# Designing a nanobody against the KH domain of uS3

The target is the KH type-2 domain of small ribosomal subunit protein uS3 from Shewanella sp.

Target sequence: VRKYLADKLQAASVSKIVIERPAKSIRVTIHTARPGVVIGKKGEDVEVLRAAVSKLAGTPAQINIAEIR

Starting nanobody, numbered sequentially rather than by an antibody scheme: QVQLQESGGGLVQAGGSLRLSCAASGRVISIDRMGWYRQAPGKERELVATIKSDGSTDYADSVRGRFTIARDNAKNTVYLQMNSLNPEDTAVYYCNAWIYNPRTRTYTLYWGQGTQVTVSS

Predicted structure:
């Protein structure tokens, strides 16, 4: 999961990726200086990432984006 | 918390029109963008249209020229005007919104529960 996200987010200035596994699910928080790049022009990129993470982990997935200064 | 509620779905004949609405309620601090997605039976959810806070829009190729997304900032509501509907537009339509909280500097994605659109021949 971490490697997949790191590969897909190379251009997004990601400082860290926090992965938590609450109650048979996976929650990923992407810390980035460029949240617009992570969200994408249409917002579609994050839904693609969420679906892929959910497949890899075998559980429902949530992705949050935290802006860093 | 933010809640999104879609409305305006239903049954319509091919060639017809529908207007969907999606209202955001709750702790709506700052909407970065809103959008419409759809999912037909047996298919993956696909992007239909997005509108950013600056008013810029983008559309999927399959709906360009037929659908129009618009936003009423005063009501925190986004609309999807769907014209020249055909049976391939039949799907559950979902609204989403990216909400920015400047105190936490966090973007959070919220989804609505969906509204059914059925286009008959």
């Amino acid at each position: 999961v971490r490697k997949y996200l790191a590969d897909k987010l190379q251009a997004a200035s990601v400082s860290k990726i926090v992965i938590e596994r609450p109650a048979k699910s996976i929650r990923v928080t992407i810390h980035t200086a460029r949240p617009g790049v992570v969200i994408g022009k249409k917002g579609e990129d994050v839904e693609v990432l969420r679906a892929a993470v959910s497949k890899l982990a075998g559980t429902p997935a949530q992705i949050n984006i935290a802006e860093i200064r | 918390q933010v809640q999104l509620q879609e409305s305006g779905g239903g049954l319509v004949q091919a060639g017809g029109s529908l207007r969907l609405s999606c209202a955001a309620s709750g702790r709506v601090i700052s909407i970065d963008r809103m959008g419409w997605y759809r999912q037909a039976p047996g298919k993956e959810r696909e992007l239909v249209a997005t509108i950013k806070s600056d008013g810029s829009t983008d559309y999927a190729d399959s709906v360009r020229g037929r659908f129009t997304i618009a936003r009423d900032n005063a009501k925190n509501t986004v609309y999807l005007q769907m014209n020249s509907l055909n049976p391939e537009d039949t799907a559950v339509y979902y609204c989403n919104a990216w909400i920015y909280n400047p105190r936490t500097r966090t973007y959070t994605l919220y989804w609505g529960q969906g509204t059914q659109v059925t286009v008959s021949s």

All structures and binding effects described here are computed, and none has been measured.

## 1. Y100D

Does Y100D improve or worsen binding to the target?

It worsens predicted binding. In the binder's CDR3 loop, Tyr100 hydrogen-bonds to target Glu67. Aspartate may be repelled by that glutamate, though this design has no reliably modelled pose to check. The starting nanobody remains the current lead.

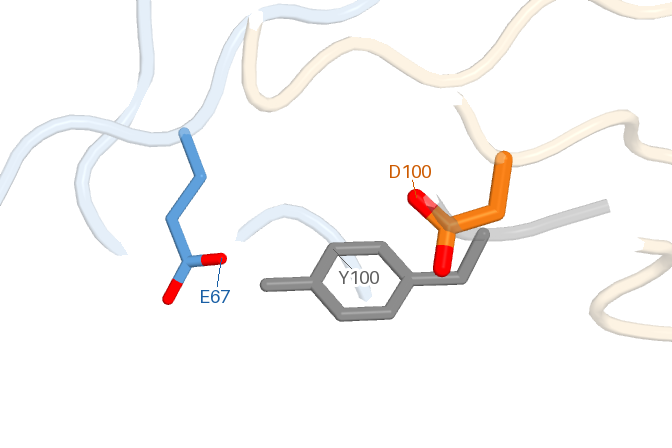
Y100D beside target Glu67, with the old side chain in gray, the new one in orange and the target in blue. Each close-up shows one of several predicted models, with close polar atoms joined by dashes; the description keeps to bonds found in a majority of the models.

## 2. W98Q

What does W98Q do to affinity?

It raises predicted affinity greatly. CDR3's Trp98 lies against target Ile39, Val46 and Ile65, while glutamine keeps only Ile39. Elsewhere, binder Arg33 now meets target Gly43, and framework Tyr37 hydrogen-bonds to that glycine's backbone and touches target Glu47. Removing the bulky ring may let the nanobody settle more closely. This design becomes the current lead.

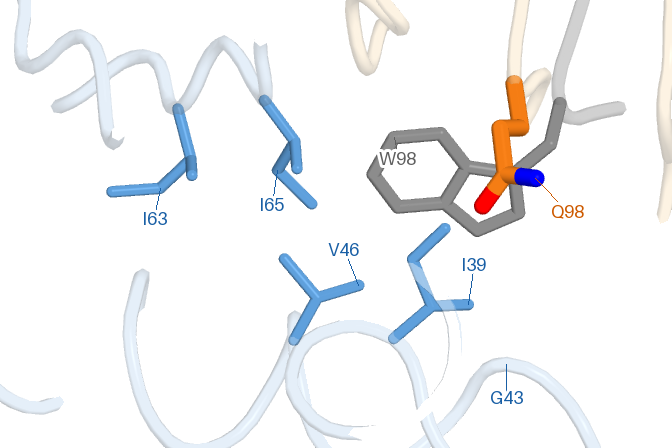
W98Q among target Ile39, Gly43, Val46 and Ile65.

## 3. T106Y/T108S/L109F

Would you expect T106Y/T108S/L109F to destabilise the complex?

No, the complex is predicted to be stabilised. In CDR3, Tyr106 keeps threonine's contact with target Ala66 and adds Thr29, while Ser108 loses a hydrogen bond to target Asn64. Binder Leu109 touches target Val46 and Ile63, whereas phenylalanine meets Ile39, Val46 and Ile65. The ring plausibly suits this hydrophobic patch, but no single change can be credited. All three carry forward.

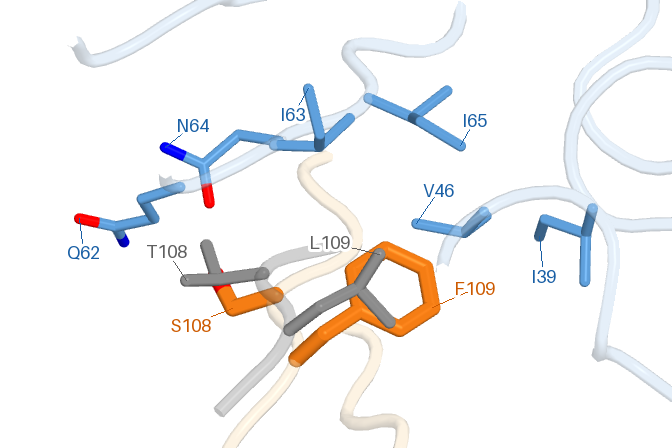
L109F and T108S near target Ile39, Val46, Asn64 and Ile65.

## 4. Y107M/S108L

Is binding better or worse with Y107M/S108L?

It is predicted to be much worse. In the current lead, CDR3's Tyr107 rests on target Pro35, Ile39 and Ile65 and pairs backbones with Ile65, while binder Ser108 grazes target Asn64. The new design cannot be placed with confidence. Losing the ring may be responsible, though leucine could contribute.

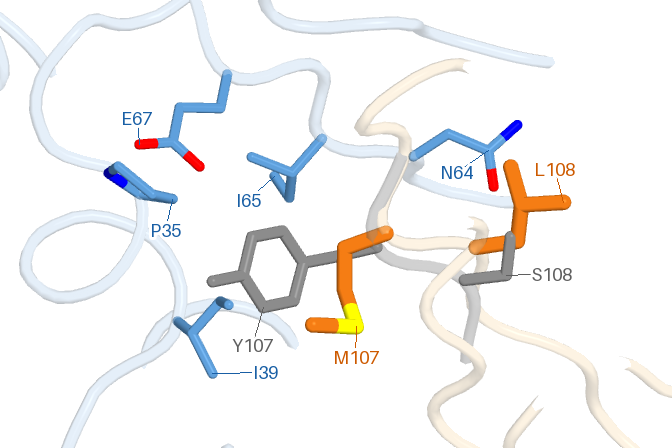
Y107M/S108L near target Pro35, Ile39, Asn64 and Ile65.

## 5. Y59L/Y107S/S108D

How does affinity respond to Y59L/Y107S/S108D?

Predicted affinity falls sharply, and no dependable pose emerges. CDR2's Tyr59 only brushes target Lys42, as binder Ser108 does target Asn64. The likeliest culprit is therefore Y107S, since serine is too small to cover the tyrosine's hydrophobic patch, but its effect is not isolated.

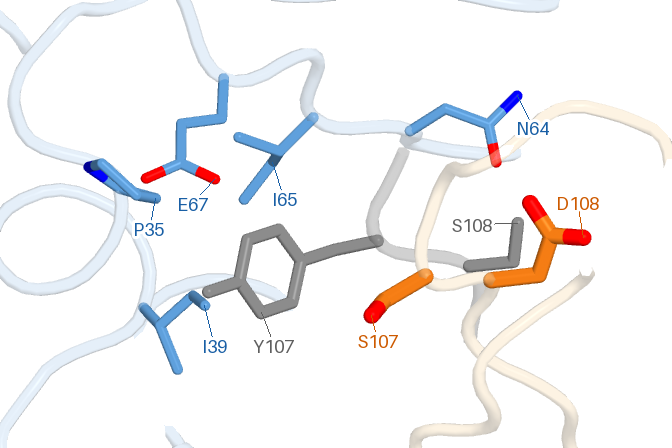
Y107S and S108D, laid onto the earlier design's pose, near target Pro35, Ile39, Asn64 and Ile65.

## 6. S53R/I99V

Is S53R/I99V likely to destabilise the complex?

No, the modelled complex is more stable. Neither position 53 in CDR2 nor 99 in CDR3 holds a steady target contact, before or after. Binder Ser108 gains a hydrogen bond to target Asn64, perhaps through a shift in the loop, but the contacts offer no direct explanation. Both changes join the current lead.

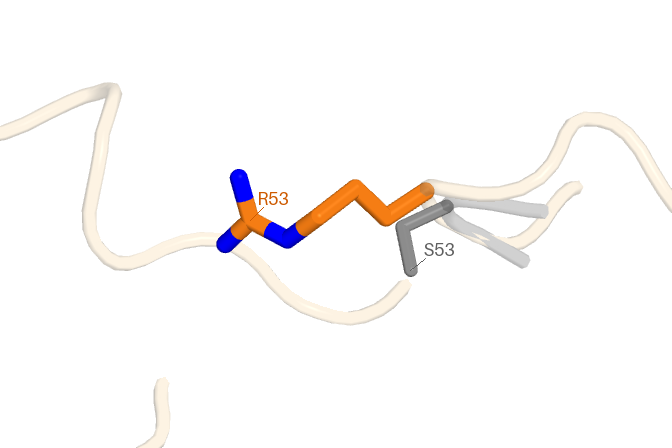
S53R, with no target residue near enough to draw.

## 7. D58M/Y106G

Does D58M/Y106G help or hurt binding?

It is predicted to hurt. CDR2's Asp58 touches target Lys42, and methionine reaches Lys41 as well, but brings no negative charge to these lysines. Binder Gly106 gives up tyrosine's contacts with target Thr29 and Ala66 and only skims Ile65. Lost packing, a floppier CDR3 or the missing charge could each matter.

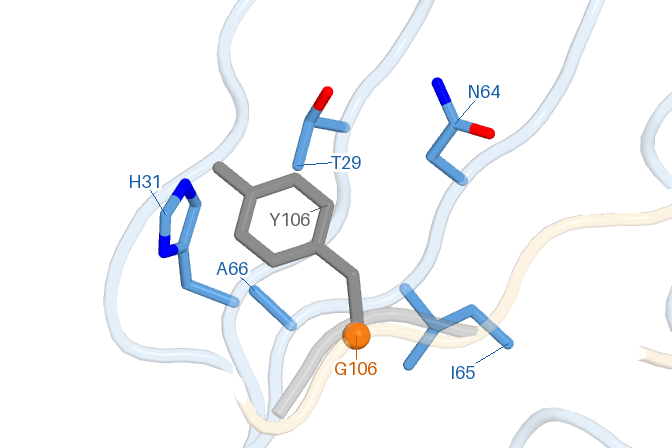
Y106G near target Thr29, Ile65 and Ala66.

## 8. R33I/T50N/Y59D

What happens to affinity with R33I/T50N/Y59D?

Computed affinity drops. CDR1's Arg33 hydrogen-bonds to the backbone of target Lys42 and touches Gly43; isoleucine does neither. In CDR2, Asn50 turns threonine's glancing contact into a bond to that backbone, and Asp59 retains tyrosine's backbone bond to the same lysine. Framework Arg45 gains a salt bridge with target Glu47, and framework Trp111 meets target Arg50. These gains apparently fail to offset the cost, which cannot be assigned to one change.

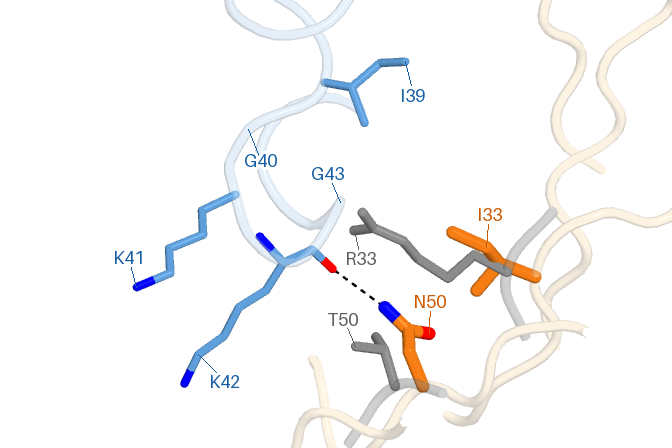
R33I and T50N beside target Lys41, Lys42 and Gly43.

## 9. R33M/Y106H/S108R

Should R33M/Y106H/S108R make the complex less stable?

No, predicted stability stays about the same. Binder Met33 and Arg108 lean on target Lys42 and Asn64 respectively, in place of hydrogen bonds, and binder His106 keeps target Ala66 but loses Thr29. Binder Arg45 also leaves target Glu47, and binder Tyr59 loses its bond to target Lys42. These contacts seem replaceable, but the current lead stays.

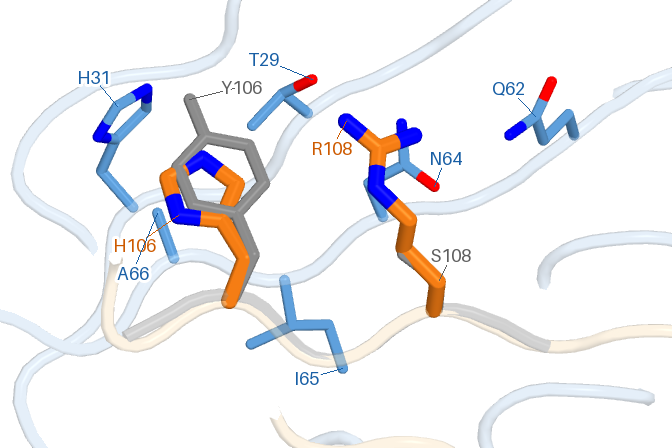
Y106H and S108R near target Thr29, Asn64 and Ala66.

## 10. T50D

Does T50D strengthen or weaken binding?

It greatly weakens predicted binding. Both threonine and aspartate at this CDR2 position scarcely reach target Lys42, yet the surroundings rearrange. Binder Tyr37 switches its hydrogen bond from target Gly43 to Lys42, binder Leu47 leaves target Glu44, and binder Tyr59 loses its bond to the lysine. Binder Asp58 gains a salt bridge to that lysine, and binder Trp111 touches target Arg50. Possibly a charge at position 50 is hard to accommodate and disturbs the fit.

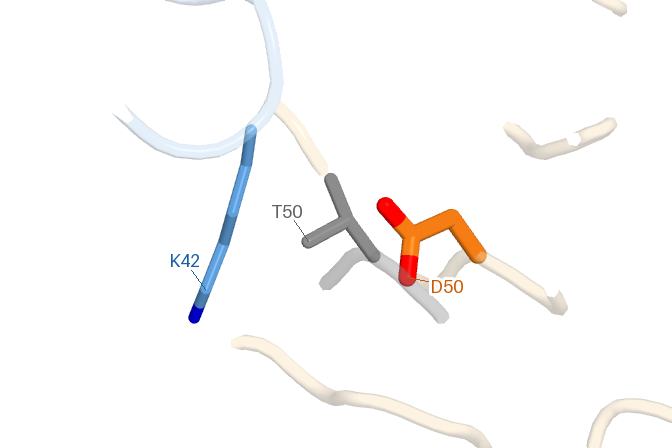
T50D beside target Lys42.

## 11. R33K/Y59R/Y107E

What does R33K/Y59R/Y107E do to affinity?

It lowers predicted affinity steeply, leaving no trustworthy pose. Glutamate at binder position 107 would bring a charge to target Pro35, Ile39 and Ile65, probably a poor match for that nonpolar surface. Binder Arg33 and Tyr59 both hydrogen-bond to target Lys42, so replacing them may add to the loss.

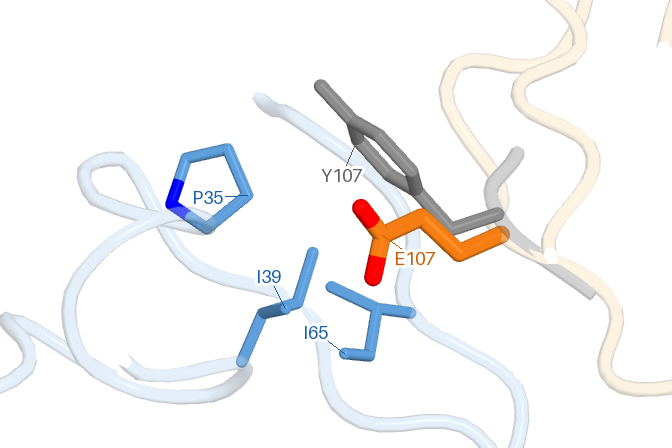
Y107E, laid onto the earlier design's pose, near target Pro35, Ile39 and Ile65.

## 12. Y106E

Would Y106E destabilise the complex?

No, computed stability is essentially unchanged. Binder Glu106 loses tyrosine's contact with target Thr29 but still lies against Ala66, suggesting that the ring is dispensable here. The change is not carried forward.

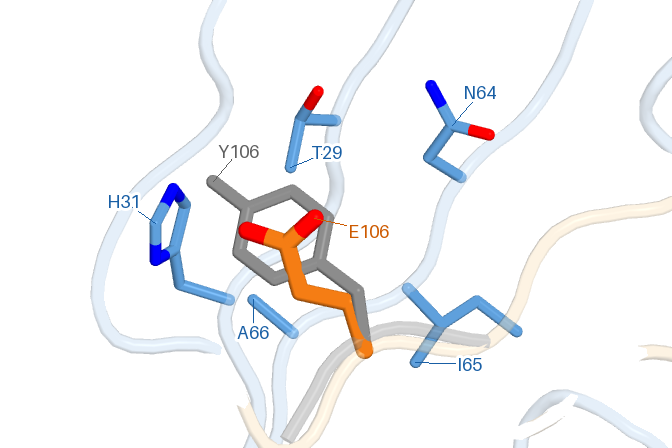
Y106E near target Thr29, His31 and Ala66.

## 13. D58N

Does D58N improve or worsen binding?

Neither; the prediction looks neutral. Asparagine sits against target Lys42 as aspartate does, and binder Arg105 gains packing against target Glu67. A negative charge at this CDR2 position appears unnecessary. The current lead keeps Asp58.

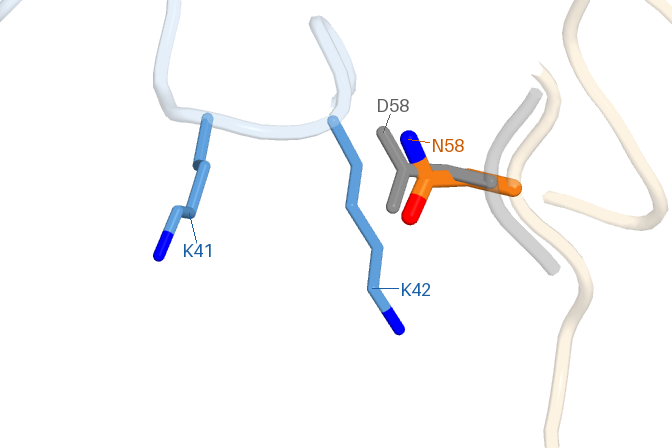
D58N beside target Lys41 and Lys42.

## 14. Y100V/Y107H

How does Y100V/Y107H affect affinity?

It lowers predicted affinity. Binder Val100 lacks tyrosine's hydrogen bond to target Glu67. Binder His107 keeps target Ile39, Ile65 and the backbone pairing, but misses Pro35. Nearby, binder Arg105 trades packing against target Arg69 for a salt bridge with Glu67, binder Tyr106 bonds to target Thr29, and binder Ser108 loses its bond to target Asn64. Either missing tyrosine could explain the decline.

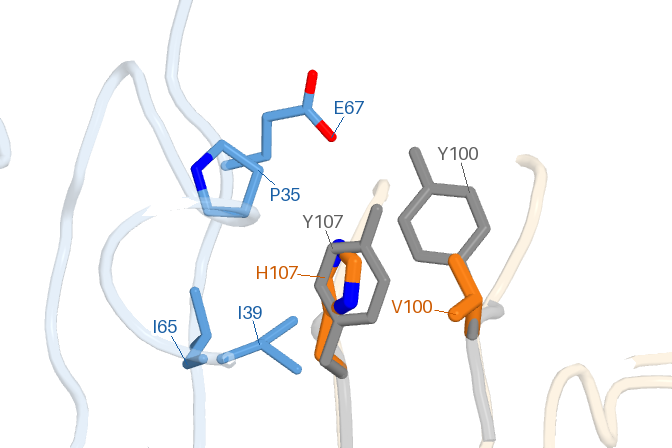
Y100V/Y107H near target Pro35, Ile39, Ile65 and Glu67.

## 15. R33T/Y107I

Would you expect R33T/Y107I to destabilise the complex?

Yes, it is predicted to be far less stable. Binder Thr33 loses arginine's contacts with target Lys42 and Gly43. Binder Ile107 still meets target Pro35, Ile39 and Ile65 and keeps the backbone bond, so the contacts do not fully explain so large a drop. A branched side chain may fit this patch less well than a flat ring.

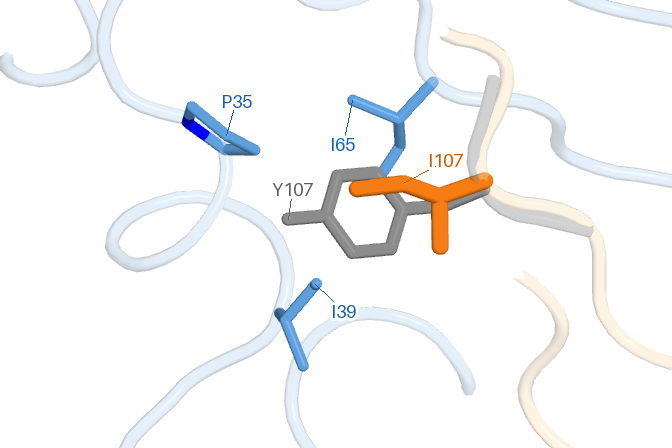
Y107I near target Pro35, Ile39 and Ile65.

## 16. Y106H

Is binding better or worse with Y106H alone?

Neither; predicted binding is about the same. Like glutamate, histidine at this CDR3 position keeps target Ala66 and lets go of Thr29, again implying that the latter contact adds little. The current lead stands.

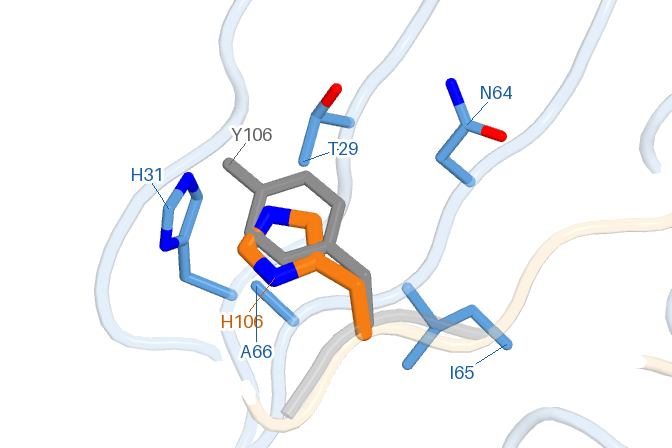
Y106H near target Thr29, His31 and Ala66.

## What this target wants from a binder

The best design is design 6, which carries S53R/W98Q/I99V/T106Y/T108S/L109F and is predicted to bind far better than the starting nanobody, with a confidently modelled interface.

Final sequence: QVQLQESGGGLVQAGGSLRLSCAASGRVISIDRMGWYRQAPGKERELVATIKRDGSTDYADSVRGRFTIARDNAKNTVYLQMNSLNPEDTAVYYCNAQVYNPRTRYYSFYWGQGTQVTVSS

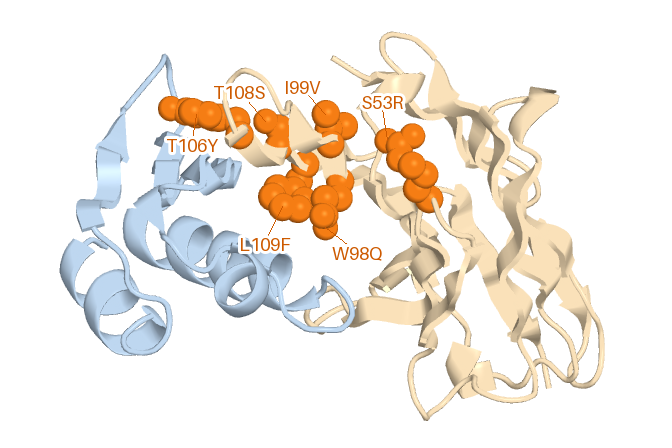
The final complex, with the target in pale blue, the binder in pale orange and side chains that differ from the start as orange spheres.

The predictions favor a CDR3 that pairs its backbone with target Ile65 and Glu67 and covers the hydrophobic patch of Pro35, Ile39, Val46 and Ile65. Binder Tyr107 and Phe109 supply that cover with aromatic rings. Every design replacing Tyr107 fares worse, though always with other changes present. Single changes favor tyrosine over aspartate at binder position 100 and, strongly, glutamine over bulky tryptophan at 98.

Around target Lys42, Gly43 and Glu47, the favored design uses hydrogen bonds and packing from binder Arg33, Tyr37 and Tyr59. Long side chains may suit position 33, where methionine is tolerated in one combination. Binder position 106 accepts tyrosine, histidine or glutamate, and 58 accepts aspartate or asparagine.

The predictions argue against aspartate at binder positions 50 and 100 and, less certainly, glycine at 106 or any of the tested replacements at 107.